Mutating a nanobody against LysW

A tyrosine just past a cysteine-bearing loop marks this site on the lysine biosynthesis protein LysW, from a Planctomycetota bacterium. The binder is a nanobody of 121 residues. All structures and outcomes here come from computed models of the complex, and none is measured.

Target sequence: MEMIRDGGKTIVCPECYAHLHLPEPVKEGQEIECQQCRVLVVIQRINGKLTPVARKPKDADEDKTW

Starting nanobody: QVQLVESGGGLVQAGGSLRLSCAASGFISSISNMYWYRQAPGKEREWVAAIILKIDLTRYADSVKGRFTISRDNAKNTVYLQMNSLKPEDTAVYYCNVENELSYDYVENYWGQGTQVTVSA

Here is the predicted structure of the unmutated complex.
């Protein structure tokens, strides 16, 4: 399934698969919050291809170990 | 145009089960996505479950995994949410949403009016 579309202006959320529309084409390293499921989407280059990767809105807090 | 009507909500005791239905009128393409959302009083609407028709995949929010199951009946143009082991925290208005993909990159969103689910202790 193609996860980045419309010349980079549409991404498919890797968590809930909603279509996220952007004003400008996405770039490597860009962070986008999915408006549907609130996951943080990070655009990464994987095997030479820009790929949206899901990350929870709050990562585990390293300062709260223990 | 697509219209969505949810049904099956009600009052149930904690630990109980309910099945929600979302009946769609109109054309839904075979590459569309179907969703359940919920909104509790004073809270933002939250995603609950998805069925992604193009790749026949179901996805769930962490809070409902293992308890809720999304499914569909192609012959009746209906999506379901089976809710088991219900908790008071599941109390909300449940909404059906269809992301109807009419052609590559052209998607229309439709929402139902919602059905109330109340889970008593």
């Amino acid at each position: 399934m193609e996860m980045i579309r419309d010349g980079g202006k549409t991404i498919v959320c890797p968590e809930c698969y909603a279509h996220l529309h952007l004003p400008e084409p996405v770039k490597e390293g860009q962070e986008i919050e999915c408006q549907q499921c609130r996951v943080l989407v990070v655009i990464q280059r994987i095997n030479g291809k820009l790929t949206p990767v899901a990350r929870k809105p709050k990562d585990a807090d390293e300062d709260k170990t223990w | 145009q697509v219209q969505l009507v949810e049904s099956g909500g009600g009052l149930v005791q904690a630990g109980g089960s309910l099945r929600l239905s979302c009946a769609a009128s109109g054309f839904i393409s075979s590459i569309s996505n179907m969703y359940w959302y919920r909104q509790a009083p004073g809270k933002e609407r939250e995603w609950v479950a998805a069925i992604i028709l193009k790749i026949d995949l179901t996805r769930y929010a962490d809070s409902v995994k293992g308890r809720f199951t999304i499914s569909r009946d192609n012959a009746k143009n209906t999506v379901y949410l089976q809710m088991n082991s219900l908790k008071p925290e599941d109390t909300a208005v449940y909404y059906c949403n269809v992301e109807n993909e009419l052609s590559y990159d052209y998607v229309e969103n439709y929402w139902g009016q919602g059905t109330q689910v109340t889970v008593s202790a």

Numbering runs sequentially along each chain and follows no antibody scheme. The target's tyrosine, Y17, shares the site's strands with H19, H21 and R38, while M1, R5, D6, E15, C16, Q36 and C37 lie in loops. The nanobody meets them with its three binding loops, CDR1 to CDR3, and part of its framework. Each variant is made from the best design so far, called the reference, and replaces it only if it fares better.

1. Relative to the starting design, is the D105R variant a tighter or a looser binder? Prediction: looser. In CDR3, the binder's D105 rests against the target's R5. With arginine there, the model cannot place the nanobody reliably, so the new contacts are unknown. A positive charge beside R5 is a plausible cause. D105 stays.

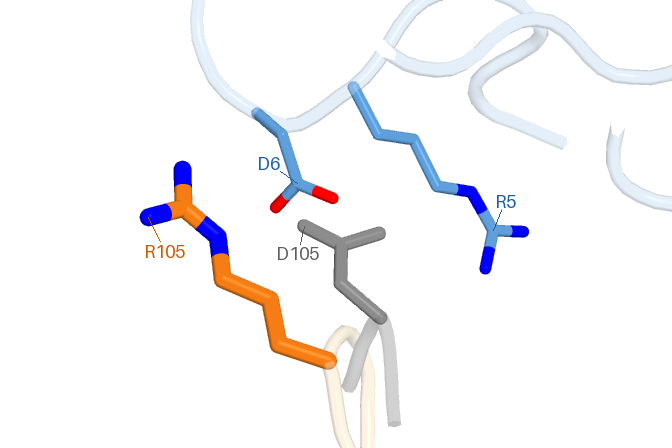
D105R near the target's R5 and D6, with the old side chain in gray, the new one in orange and target residues in blue. Throughout, dashed lines are the polar contacts of just the one model drawn; the description keeps to bonds found in a majority of the models.

2. Does the variant combining K54E, Y104E and V107N represent an improvement in binding? Prediction: yes, an improvement. In CDR2, the binder's K54 touches the target's M1 but holds a positive charge near R5; E54 only grazes both, and removes that like-charge pairing. In CDR3, Y104 lies against the target's E2 and R5 and hydrogen-bonds to E2. E104 instead makes a backbone hydrogen bond to T10 and sits against D6, despite their shared charge. V107 merely touches the target's H19, whereas N107 hydrogen-bonds to the H19 backbone and to H21. The binder's E101 also trades its salt bridge with R5 for contact with H19. Better-matched polar groups may explain the gain, but no single mutation can be credited. All three are carried forward.

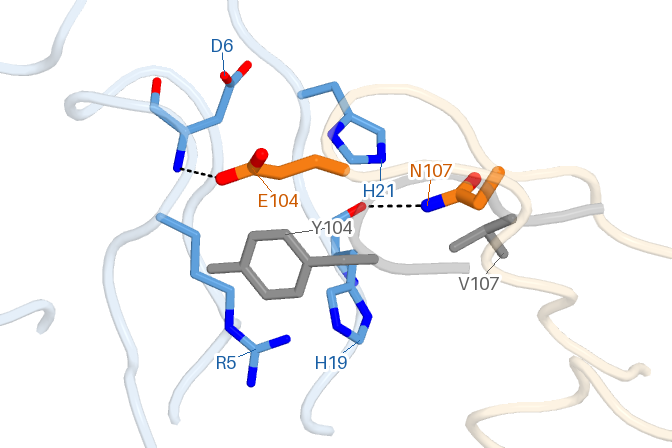
Y104E and V107N near the target's R5, D6, H19 and H21, with the old binder laid onto the new pose.

3. Does R59Q make the nanobody a weaker binder? Prediction: yes, far weaker. The binder's R59, in CDR2, forms a salt bridge with the target's E15, hydrogen-bonds to its backbone and lies against E15 and Y17. The glutamine variant yields no trustworthy model of the complex. Glutamine is polar but shorter and uncharged, which suggests that arginine's charge and reach matter here.

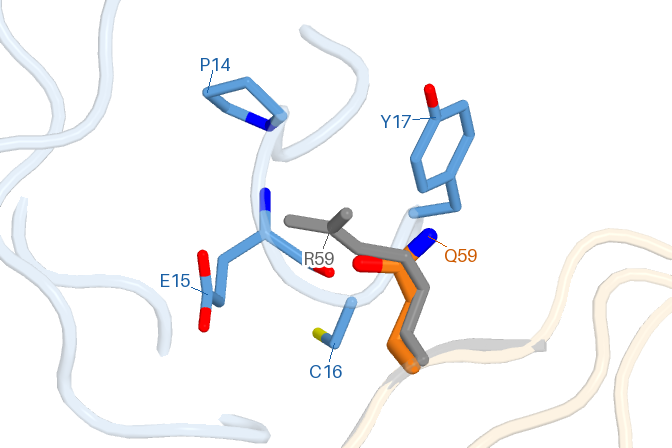
R59Q beside target residues P14 to Y17, with the variant laid onto the earlier design's pose.

4. How would you characterise the impact of R59Y on the bound state? Prediction: it is strongly destabilised. Again no dependable binding arrangement emerges. Tyrosine could in principle cover the target's Y17, but it cannot form a salt bridge with E15, so bulk appears to be no substitute for charge. R59 stays.

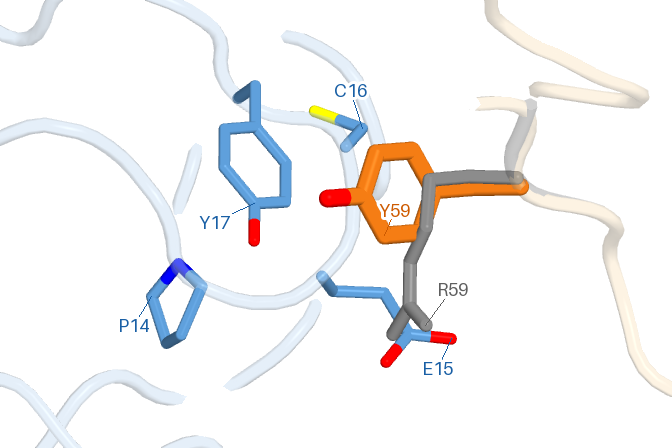
R59Y beside target residues P14 to Y17, with the variant superposed on the earlier design's pose.

5. What consequence does I52V have for binding? Prediction: binding becomes stronger. Both isoleucine and valine at this CDR2 position rest against the target's Y17, while the binder's nearby I55 shifts its contact from Y17 to M1. Removing one carbon may let the loop settle more comfortably around the ring, though the contacts do not establish this. V52 joins the reference.

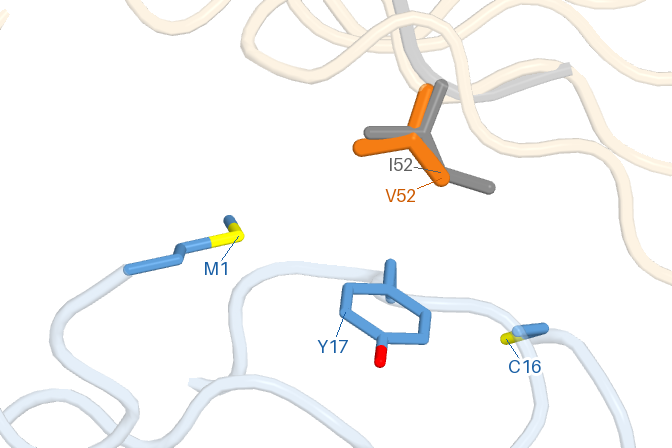
I52V with the target's M1, C16 and Y17.

6. Is the effect of M34R on affinity positive, negative or null? Prediction: positive. Neither methionine nor arginine at this CDR1 position has a lasting contact with the target. Elsewhere, the binder's E54 loses its touch on M1, and R59 fits less closely against E15. The contacts do not explain the gain. R34 is carried forward.

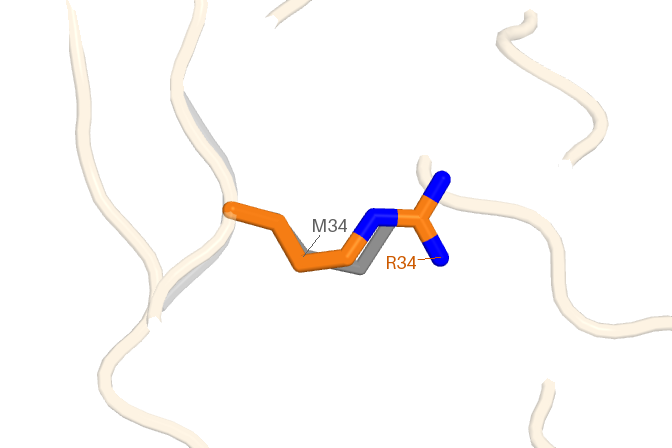
M34R, with no target residue close enough to be drawn.

7. Relative to the reference, is the variant with I31N, Y35F and D105S a tighter or a looser binder? Prediction: much looser. In CDR1, the binder's I31 brushes the target's H19, and N31 makes no consistent contact. F35 keeps the contacts of Y35 with the target's C16, A18 and Q36 but, lacking a hydroxyl, loses the hydrogen bonds to the C16 and A18 backbone. In CDR3, S105 removes a negative charge near the target's D6 and just reaches H21. The binder's E101 also lets go of H19 and H21, and E99 of A18. A looser hold on the histidine strand may be responsible, but the mutations cannot be judged separately. None is kept.

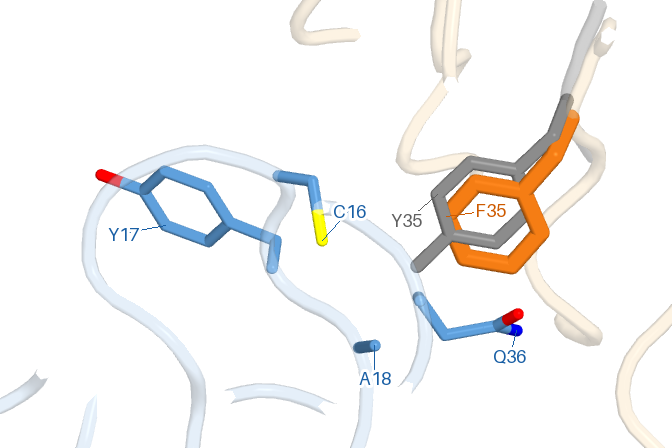
Y35F among the target's C16, Y17, A18 and Q36.

8. Does the N107D variant represent an improvement in binding? Prediction: no, a regression. The binder's N107 hydrogen-bonds to the backbone of the target's H19 and rests against H21. D107 hydrogen-bonds to H21 but loses the backbone bond. Aspartate lacks asparagine's side-chain donor and adds charge to an already acidic CDR3, and either could account for the decline. N107 stays.

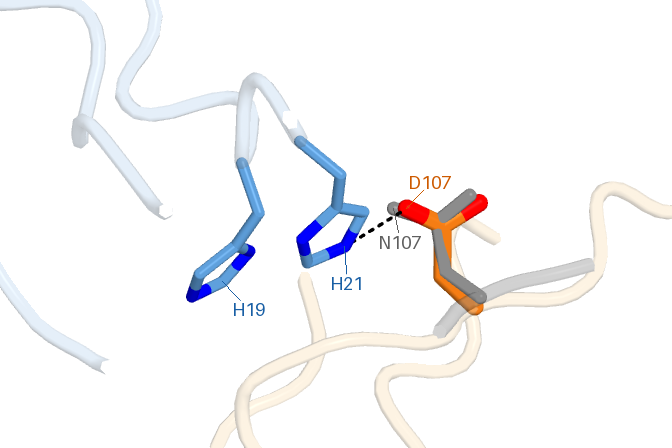
N107D beside the target's H19 and H21.

9. Do I31N, E104Y and N107V together make the nanobody a weaker binder? Prediction: yes, far weaker. N31 again gives up the light contact with the target's H19, and the other two mutations restore starting residues. Y104 leaves the target's D6 and T10 for E2 and R5, making a backbone hydrogen bond to R5. V107 touches H19 without hydrogen-bonding to it. R5 also changes salt-bridge partner, from the binder's E54 to E101. The result fits a preference for the polar CDR3 pair, but I31N is never tested alone and could contribute. The reference stands.

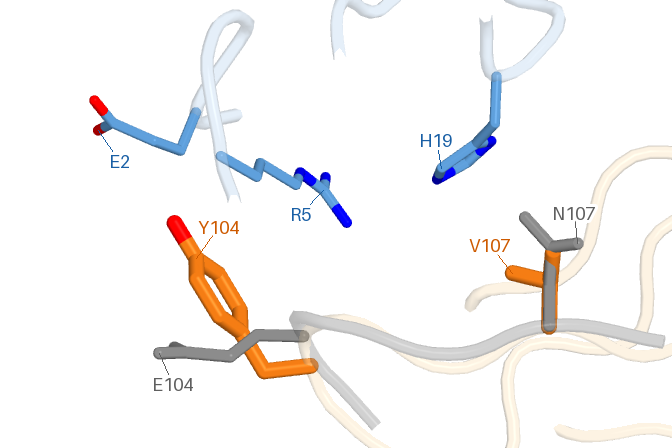
E104Y and N107V near the target's E2, R5 and H19, with the old binder laid onto the new pose.

10. How would you characterise the impact of E99S on the bound state? Prediction: it is destabilised. The binder's E99, in CDR3, lies along the target's A18 and H19 and hydrogen-bonds to both the side chain and backbone of H19. S99 only skims Q36, and the binder's N107 loses its own bond to the H19 backbone. Serine is probably too short to reach this strand. E99 is retained.

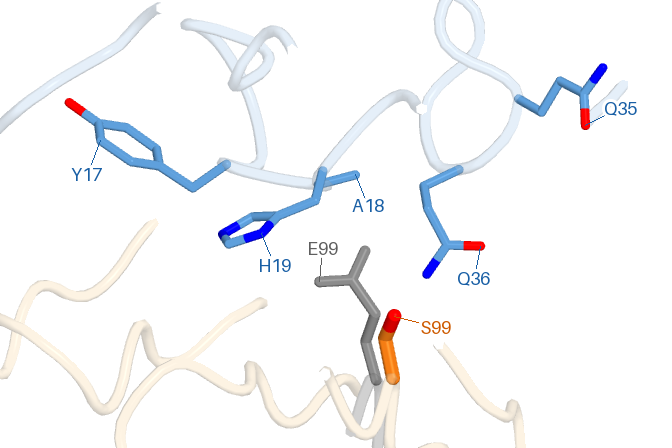
E99S with the target's Y17, A18, H19, Q35 and Q36.

11. What consequence does L57Y have for binding? Prediction: binding becomes weaker. Leucine and tyrosine at this CDR2 position both lie against the target's Y17. The binder's I55 regains contact with Y17, but N107, over in CDR3, loses its hydrogen bond to the H19 backbone. The larger ring may nudge the nanobody out of its preferred position. L57 stays.

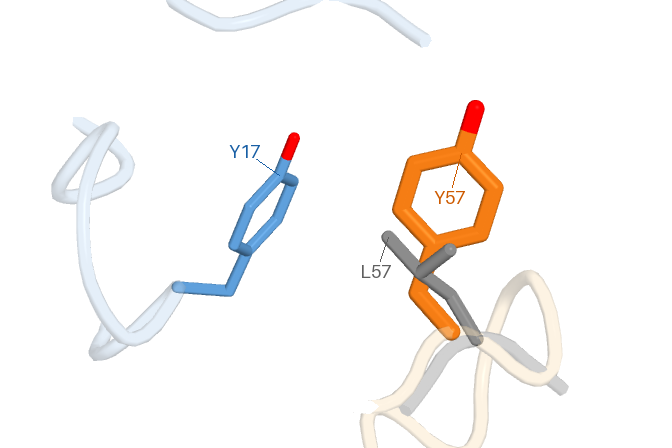
L57Y beside the target's Y17.

12. Is the effect of L57V on affinity positive, negative or null? Prediction: essentially null. The shorter valine loses steady contact with the target's Y17, while the binder's I55 comes to rest on that ring. The neighbour may compensate, so this position seems to tolerate a smaller side chain better than a larger one. With no gain, the reference keeps L57.

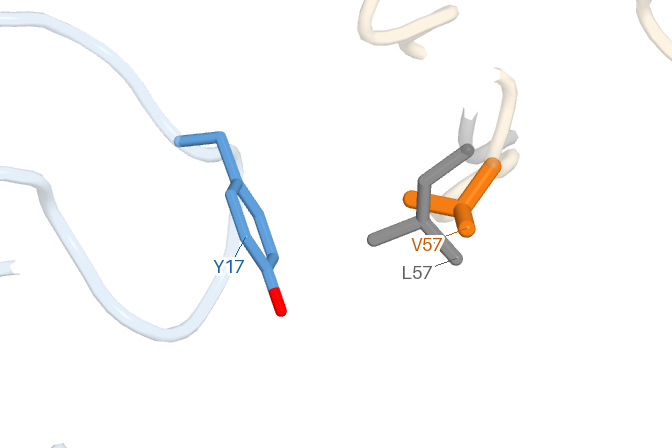
L57V beside the target's Y17.

13. Relative to the reference, is the Y35V variant a tighter or a looser binder? Prediction: tighter. The binder's Y35 hydrogen-bonds to the backbone of the target's C16 and A18 and touches both, along with Q36. V35 keeps only a glancing contact with Q36. In the framework, Y37 loses its close contact and backbone bond with Q36, while W47 exchanges E15 for Q36. In CDR2, E54 gains contact with M1 and I55 with Y17. Removing the ring may let the surrounding residues seat better. The hydroxyl's bonds thus look dispensable, at least once the ring is gone too, so their loss need not explain variant 7. V35 joins the reference.

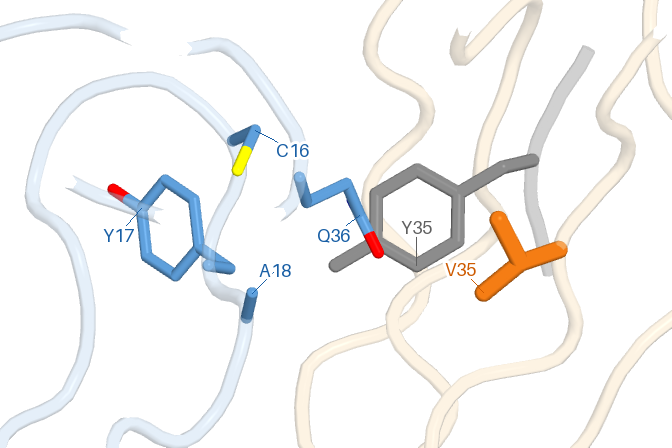
Y35V among the target's C16, Y17, A18 and Q36.

14. Does R59Q, made on this updated reference, represent an improvement in binding? Prediction: no, a large regression. The binder's R59 still holds the target's E15 through a salt bridge and a backbone hydrogen bond, and now lies against C16 and Y17. With glutamine, the placement of the nanobody is once more uncertain. The apparent need for arginine survives the intervening mutations.

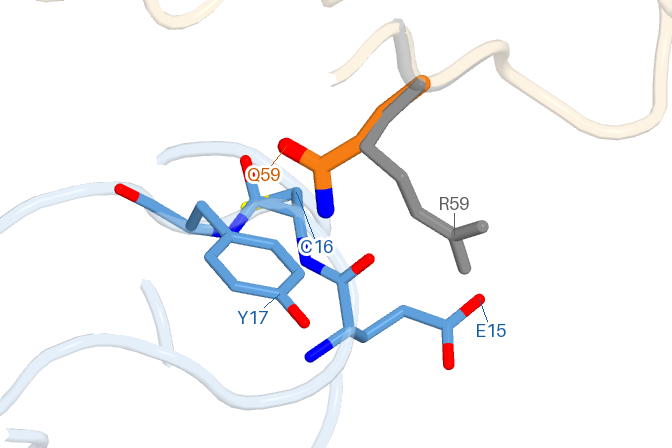
R59Q near the target's E15, C16 and Y17, with the variant laid onto the earlier design's pose.

15. Does R59N make the nanobody a weaker binder? Prediction: yes, far weaker. N59 keeps a hydrogen bond to the backbone of the target's E15 but loses the salt bridge and the contact with C16 and Y17. The backbone bond alone appears insufficient, which again points to charge and length. R59 remains.

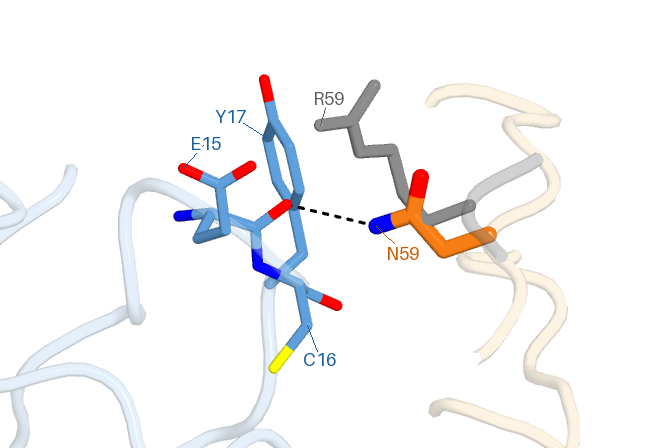
R59N near the target's E15, C16 and Y17.

16. How would you characterise the impact of E54D on the bound state? Prediction: it is destabilised. In the reference, the binder's E54 touches the target's M1 and forms a salt bridge with R5. D54 maintains neither, and the adjacent I55 comes away from Y17. The charge is unchanged, so the shorter reach is the likely cause. E54 stays.

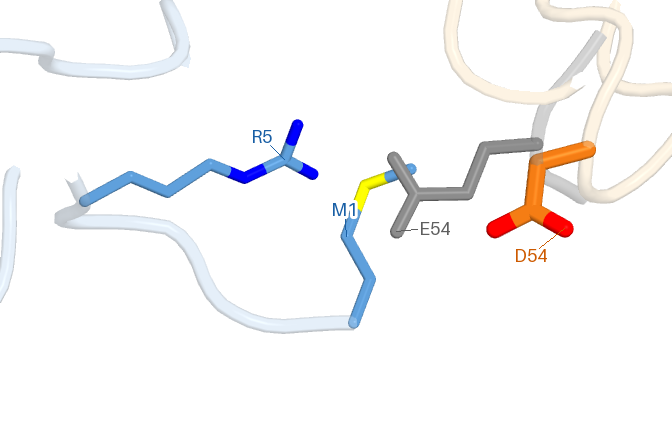
E54D with the target's M1 and R5.

17. What consequence does E54S have for binding? Prediction: binding becomes much weaker. S54 also has no persistent contact with the target, and the binder's I55 now loses both M1 and Y17. Serine lacks charge as well as length, and the steeper decline suggests that even a short acid retains some attraction to R5. E54 is kept.

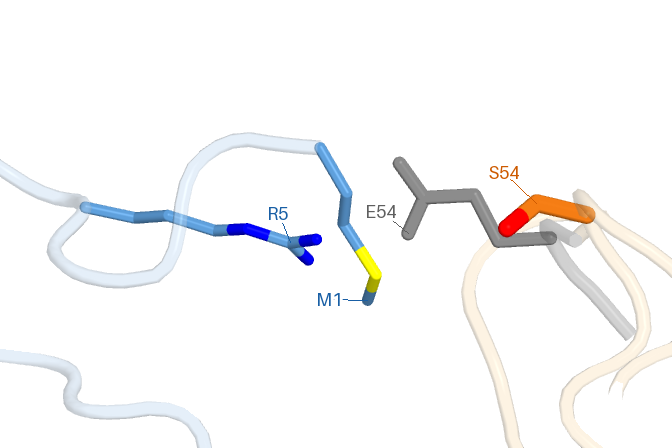
E54S with the target's M1 and R5.

The best design overall is variant 13, which carries M34R, Y35V, I52V, K54E, Y104E and V107N. It is predicted to bind far better than the starting nanobody, and its interface is modelled with confidence.

Final nanobody: QVQLVESGGGLVQAGGSLRLSCAASGFISSISNRVWYRQAPGKEREWVAAIVLEIDLTRYADSVKGRFTISRDNAKNTVYLQMNSLKPEDTAVYYCNVENELSEDYNENYWGQGTQVTVSA

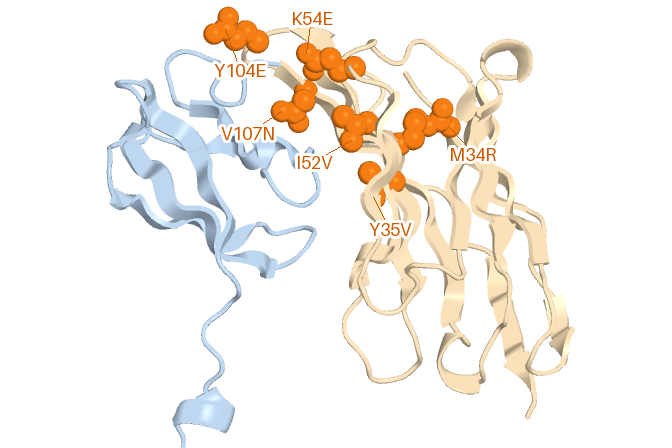
The whole final complex, with the target in pale blue, the binder in pale orange and side chains that differ from the start as orange spheres.

What does this target want from a binder? The predictions most clearly favor two long, charged side chains in CDR2: arginine at 59 for the target's E15, and glutamate at 54 for its R5 and M1. Around the target's Y17 they favor modest aliphatic residues, with valine at 52, isoleucine at 55 and leucine or valine at 57, while the binder's N33 hydrogen-bonds to the Y17 backbone. Valine is preferred to tyrosine at 35, and arginine to methionine at 34, the latter for reasons the contacts do not reveal.

Along the target's H19 and H21, the models favor polar CDR3 side chains. The binder's E101 and N107 make the hydrogen bonds there in the final design, and glutamate is preferred to serine at 99, although E99 is not among the final contacts. The binder's E104 bonds to the D6 backbone but is never tested alone. The framework's Y37, E44 and W47, never mutated, meet the target's Q36, R38 and cysteines respectively.

The predictions argue against neutral replacements for R59, shorter side chains at 54, tyrosine at 57, arginine at 105 and aspartate in place of N107.